Mutating a nanobody against the helicase PcrA

The target is the ATP-dependent DNA helicase PcrA from Bacillota, possibly just one domain of it: MTTGFSGTVARPTHPKTAVSAAAKPAAGKPMLQLSAGDQVNHKTFGDGMVISVTPMGGDALIEVAFEQVGTKKLMLKTAGVHMTKK

The starting binder is a 124-residue nanobody: QVQLVESGGGLVQAGGSLRLSCAASERTSGILVMGWFRQAPGKEREFVAAIRFTGKRTDYADSVKGRFTISRDNNKNTISLQMNSLKPEDTAVYYCAAKNSLDNTRSAEQYAHWGQGTQVTVSS

Modelled complex:
Amino acid sequence: MTTGFSGTVARPTHPKTAVSAAAKPAAGKPMLQLSAGDQVNHKTFGDGMVISVTPMGGDALIEVAFEQVGTKKLMLKTAGVHMTKK
Amino acid sequence: QVQLVESGGGLVQAGGSLRLSCAASERTSGILVMGWFRQAPGKEREFVAAIRFTGKRTDYADSVKGRFTISRDNNKNTISLQMNSLKPEDTAVYYCAAKNSLDNTRSAEQYAHWGQGTQVTVSS
């Protein structure tokens, strides 16, 4: 049953695993999936509509028109912690 | 292309009521405000009412406040205008309109999309 780490020679070093997750500890907080036209709520800015989503290397720049405060450009990983999709 | 389609116009006696509806032909990203304008013969098109995309913020022309109510369906790109206590001066073609920004909701020139209009005639 040694095929699992074939090529690693293993020392677990700490080797191999699923490093997978490439920096994504995001296990506990899935990133929102947003498209233009989606409505959202932000804890601070209130209700908004997504105007655009521009992917940026594992994150996204989103432009959201918030009804009370106007349009904001936000980074999705950071802003998404405070937002829900409606 | 956004298409707006009005319905619900007609002939009604003074004091009566009508309900207009406007449906967008498809989901429209970027539409932040929808509203109603009207135009009587020989007059400029005038603002009647507007509602923001959440359905929670509305604006009304002074001439219709307290008689007309604009509303938005929570799950559809459809707005309605409930018109009560109608007067002959409410006679006009009513147009549904939509815009991509939150400001200047009363200025017709700020609205990018327009329906073809529905006639409302209030007889005395």

The site is a set of target strands carrying D47, M49, I51 and A65, with A36, E67 and K86 in neighbouring loops. At the outset, the binder's CDR1 lies against target A36, G37, M49 and A65 and forms a salt bridge to D38. CDR2 gathers around target D47 and E67, and CDR3 also reaches E67.

All structures here are computed, as is every verdict on whether a mutation helps, harms or leaves binding alone; nothing is measured. Numbering is sequential along each chain rather than by an antibody scheme, and mutated positions are always the binder's. Each variant is made from and compared with the parent sequence, meaning the best design so far.

1. We begin with R to Y at position 52 in CDR2, where the arginine rests against target E67. Predicted affinity rises, and this becomes the parent sequence. The tyrosine keeps that contact, while binder R57 gains a hydrogen bond to the backbone of target E67, so the benefit may partly lie in how the loop settles.

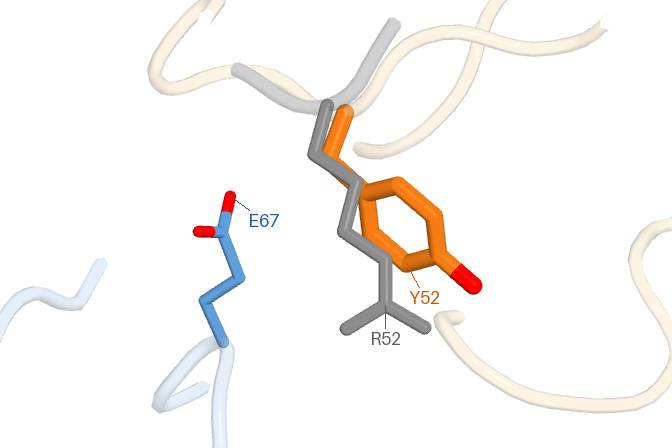
R to Y at position 52 beside target E67, with the old side chain gray, the new one orange and target residues blue. In every panel, a dashed line is a polar contact in that particular model; the discussion ignores those that don't recur across predictions.

2. This variant pairs Y to R at position 52, against target E67, with N to G at position 104, a CDR3 residue without lasting target contact. Predicted affinity falls. Binder R52 now hydrogen-bonds to the backbone of target E67, while binder R57 trades its bond to that backbone for a salt bridge. Losing the tyrosine plausibly matters, but the glycine could contribute too.

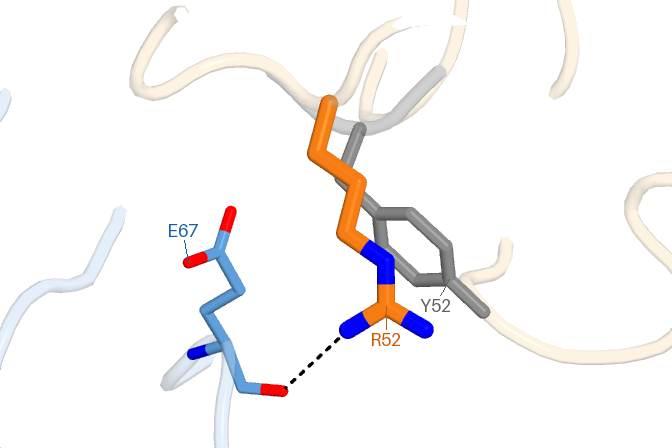
Y to R at position 52, with target E67.

3. In CDR3, L to N at position 102 replaces a leucine lying across target A65, E67 and G70. The result is a steep fall in predicted affinity. Asparagine hydrogen-bonds to the backbone of target F66, which apparently cannot repay the lost nonpolar packing.

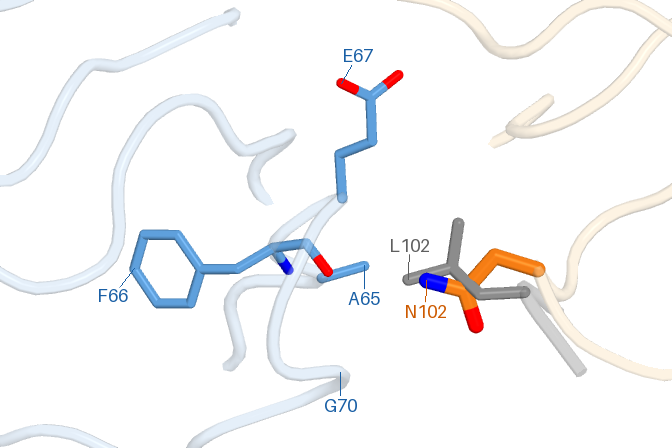
L to N at position 102, with target A65, F66, E67 and G70.

4. The mutation L to Y at position 32 alters a CDR1 residue seated on target M49, I51 and A65. Predicted affinity falls sharply, and the complex cannot be modelled reliably. This hydrophobic patch probably suits leucine better than a larger, rigid ring.

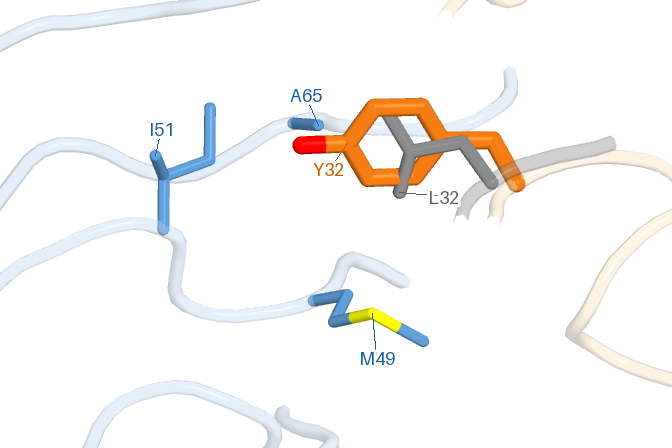
L to Y at position 32, with target M49, I51 and A65.

5. Next is R to H at position 57, where arginine leans on target E67 and hydrogen-bonds to its backbone. Predicted affinity falls. Histidine only grazes that glutamate, presumably lacking the reach to keep the bond.

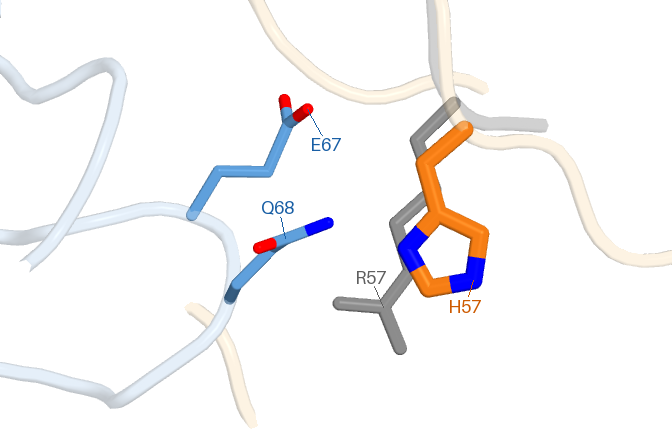
R to H at position 57, with target E67 and Q68.

6. With L to F at position 32, phenylalanine replaces the leucine on target M49, I51 and A65. The fall in predicted affinity is large, and no dependable binding geometry emerges. Since phenylalanine lacks tyrosine's hydroxyl, ring size or shape is the likelier problem for both.

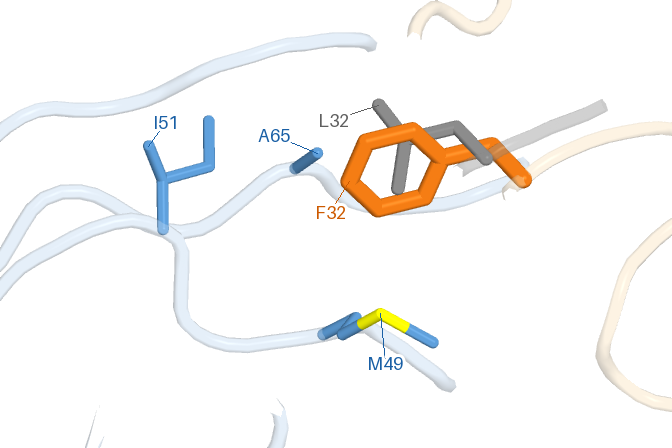
L to F at position 32, with target M49, I51 and A65.

7. Here I to F at position 31 accompanies T to R at position 54. The isoleucine just brushes target M49; the threonine contacts target D47 and E67, hydrogen-bonding to the latter. Predicted affinity falls far below that of the parent sequence. The binder's placement becomes uncertain, and although both mutations add bulk, neither can be singled out.

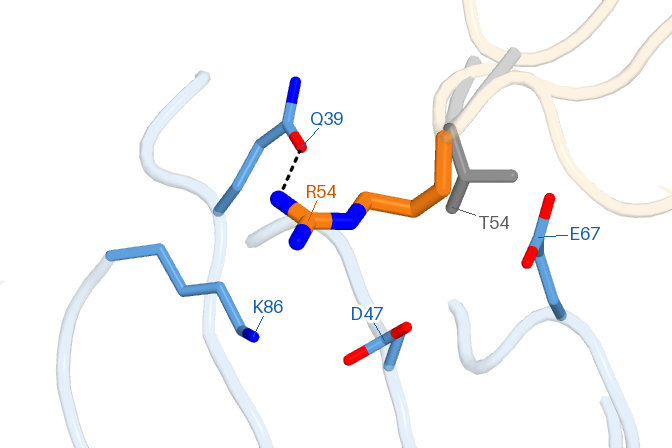
T to R at position 54, with target Q39, D47, E67 and K86.

8. The mutation F to W at position 53 enlarges a ring spread over target Q39, G48, M49 and E67. Predicted affinity falls. Tryptophan touches the same residues, and binder K56 is no longer near the like charge of target K86, so the contacts do not explain the loss.

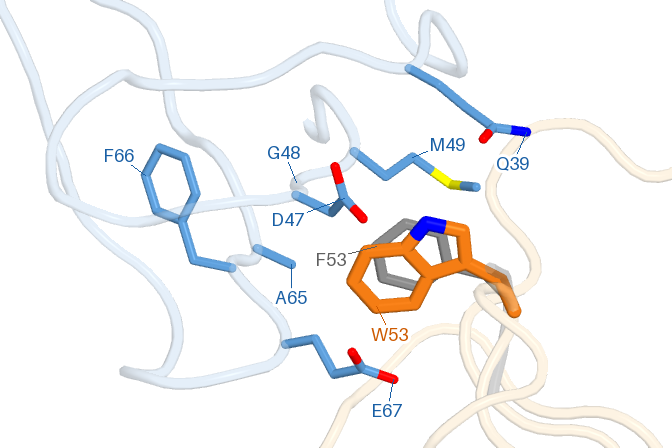
F to W at position 53, with target residues including Q39, G48, M49 and E67.

9. On its own, T to K at position 54 replaces the threonine that touches target D47 and hydrogen-bonds to E67. Predicted affinity falls heavily, leaving no trustworthy pose. A positive charge looks attractive beside these acids, but lysine is probably too long and gives up the hydroxyl.

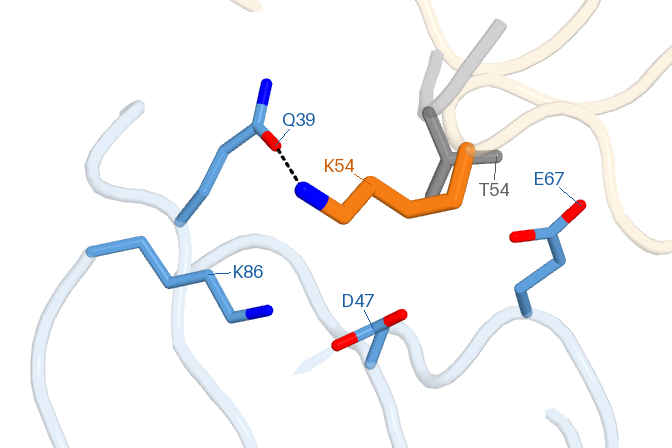
T to K at position 54, with target Q39, D47, E67 and K86.

10. The mutation T to S at position 54 removes a methyl group from the same residue against target D47 and E67. Predicted affinity rises, and serine joins Y52 in the parent sequence. It keeps the contact with target D47 and the hydrogen bond to E67, and the backbones of binder F53 and S54 now bond to that glutamate too. The smaller side chain seems to let the main chain approach more closely.

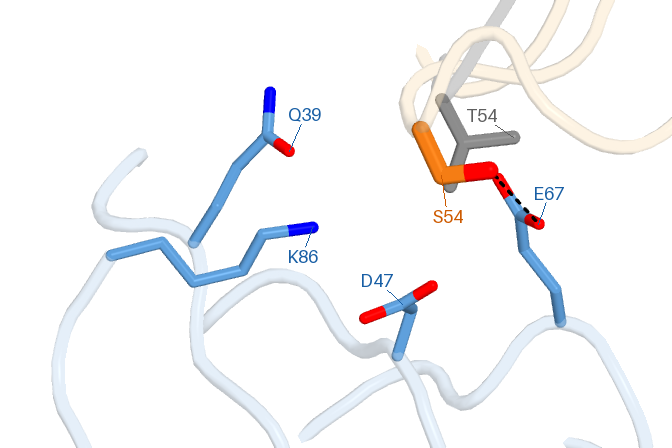
T to S at position 54, with target Q39, D47, E67 and K86.

11. The new parent sequence receives L to F at position 32, where leucine now contacts target M49 and A65. Predicted affinity falls, though less severely than with this mutation earlier. The ring holds both contacts this time, suggesting that it can be accommodated but fits less well.

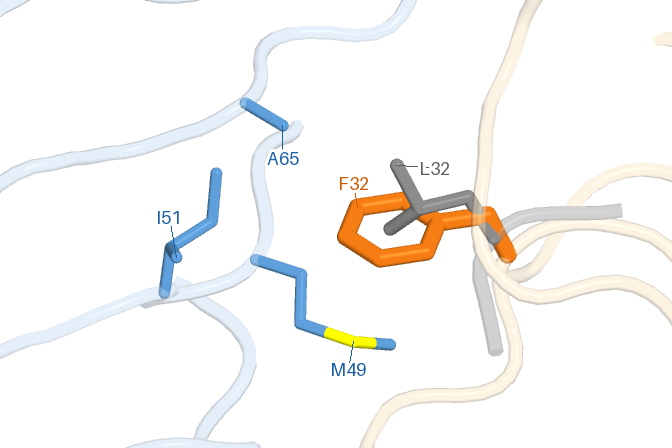
L to F at position 32, beside target M49, I51 and A65.

12. With L to I at position 102, an isomer replaces the leucine on target A65 and E67. This brings a fall in predicted affinity. Isoleucine touches target E67 and G70 but loses A65, perhaps because branching nearer the backbone redirects its bulk.

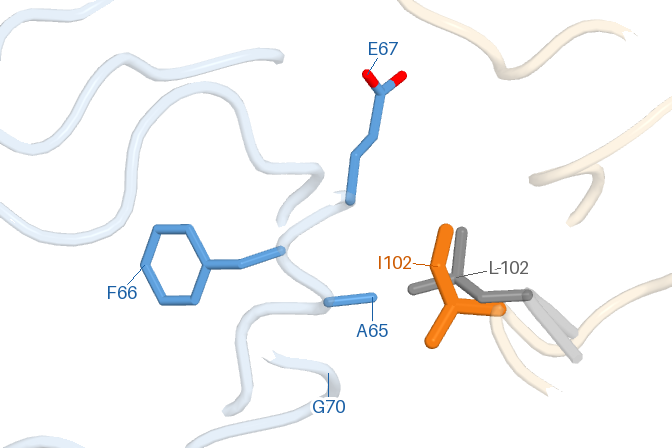
L to I at position 102, with target A65, F66, E67 and G70.

13. Next, S to E at position 54 replaces the serine that adjoins target D47 and hydrogen-bonds to E67. Predicted affinity falls steeply, and the docking is unresolved. Repulsion from the target's acids is plausible, but lysine also fares badly here, pointing to length or the lost hydroxyl as a shared cause.

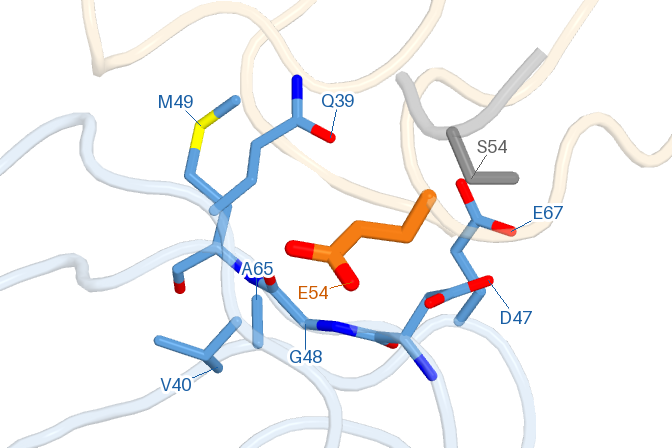
S to E at position 54, laid onto the earlier design's pose, with target residues including Q39, D47 and E67.

14. This variant combines Y to S at position 52 with F to W at position 53. Both old rings touch target E67; the phenylalanine also covers target Q39, D47, G48 and M49, and its backbone bonds to Q39 and E67. Predicted affinity falls a long way, with no convincing arrangement of the complex. Tryptophan alone costs less in an earlier parent sequence, so removing the tyrosine may compound the damage.

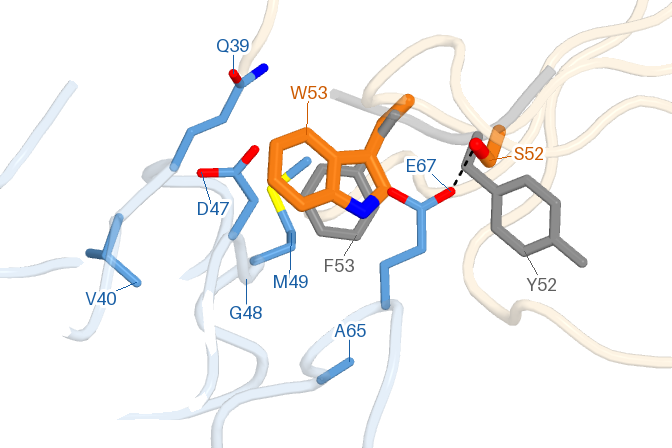
Y to S at position 52 and F to W at position 53, with target residues including Q39, D47, M49 and E67.

15. Here G to L at position 30 comes with S to R at position 107. The CDR1 glycine hardly reaches target M49, and the CDR3 serine has no persistent target contact. Predicted affinity rises, and both mutations enter the parent sequence. Leucine settles against target A36 and I51, while arginine finds no steady partner. The added hydrophobic contact is the likelier cause, though no variant separates the two.

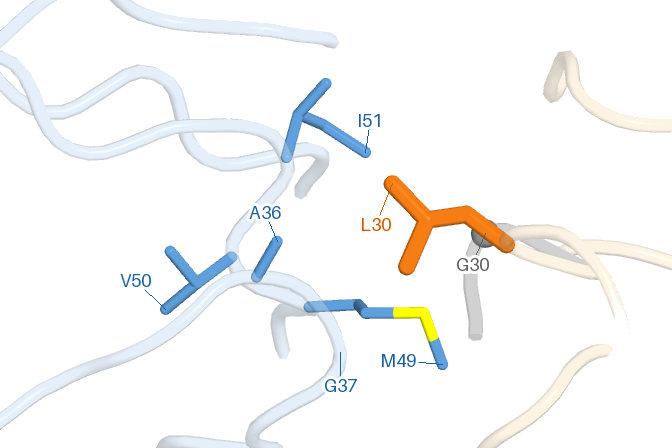
G to L at position 30, with target A36, G37, M49, V50 and I51.

16. The mutation S to T at position 54 restores the methyl where serine meets target D47 and bonds to E67. Predicted affinity falls. Threonine keeps the hydrogen bonds, and both it and binder R57 gain packing against target E67. However, binder F53 loses its contact with target D47 and its backbone bond to E67, suggesting that the methyl unsettles its neighbour.

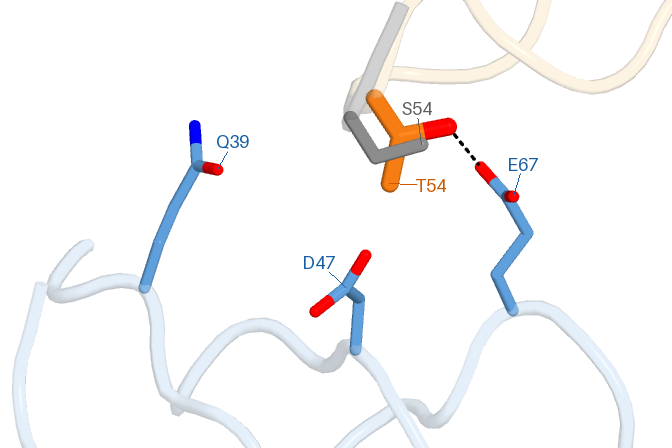
S to T at position 54, with target Q39, D47 and E67.

17. With L to I at position 30, the side chain on target A36 and I51 changes its branching. Predicted affinity holds roughly level, and the parent sequence keeps leucine. Isoleucine retains only target A36, so reaching I51 from here appears dispensable.

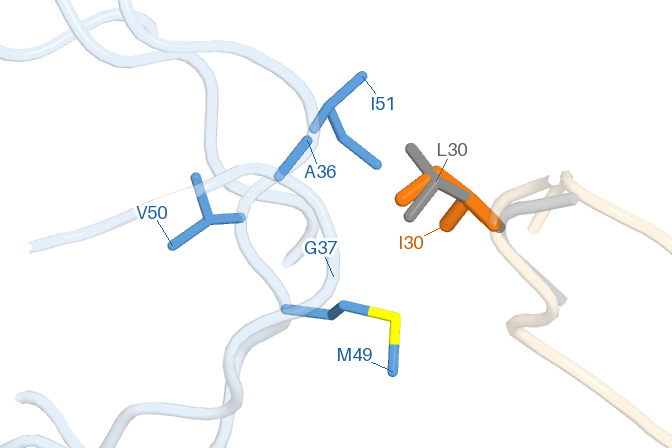
L to I at position 30, with target A36, G37, M49, V50 and I51.

The best design overall is variant 15, which carries binder L30, Y52, S54 and R107 and has a confidently modelled interface and far higher predicted affinity than the start: QVQLVESGGGLVQAGGSLRLSCAASERTSLILVMGWFRQAPGKEREFVAAIYFSGKRTDYADSVKGRFTISRDNNKNTISLQMNSLKPEDTAVYYCAAKNSLDNTRRAEQYAHWGQGTQVTVSS

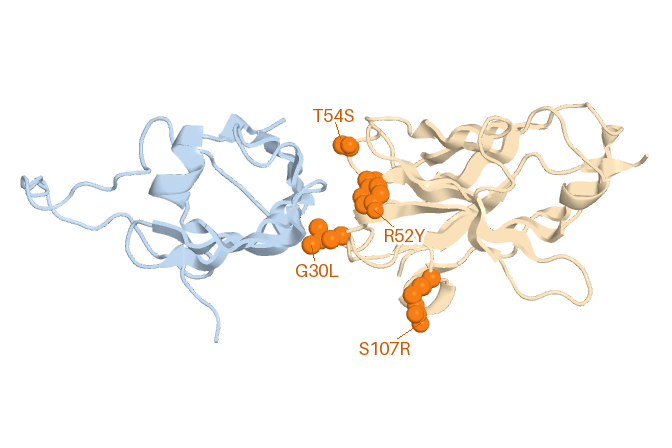
The whole final complex, with the target pale blue, the binder pale orange and side chains that differ from the start as orange spheres.

The predictions favor a binder that surrounds target E67 with packing and hydrogen bonds. In CDR2, that means tyrosine at 52, phenylalanine at 53 across target Q39, G48 and M49, a small serine at 54, and arginine at 57 to reach the backbone of target E67. Binder K56 forms a salt bridge with target D47, though its contribution is untested.

Around this centre, the predictions favor aliphatic side chains: leucine at 32 on target M49, I51 and A65, leucine at 102 on target A65, E67 and G70, and probably leucine or isoleucine at 30 against target A36. They argue against aromatic rings at 32, tryptophan at 53, histidine at 57, asparagine or isoleucine at 102, and long side chains of either charge at 54, despite its acidic surroundings.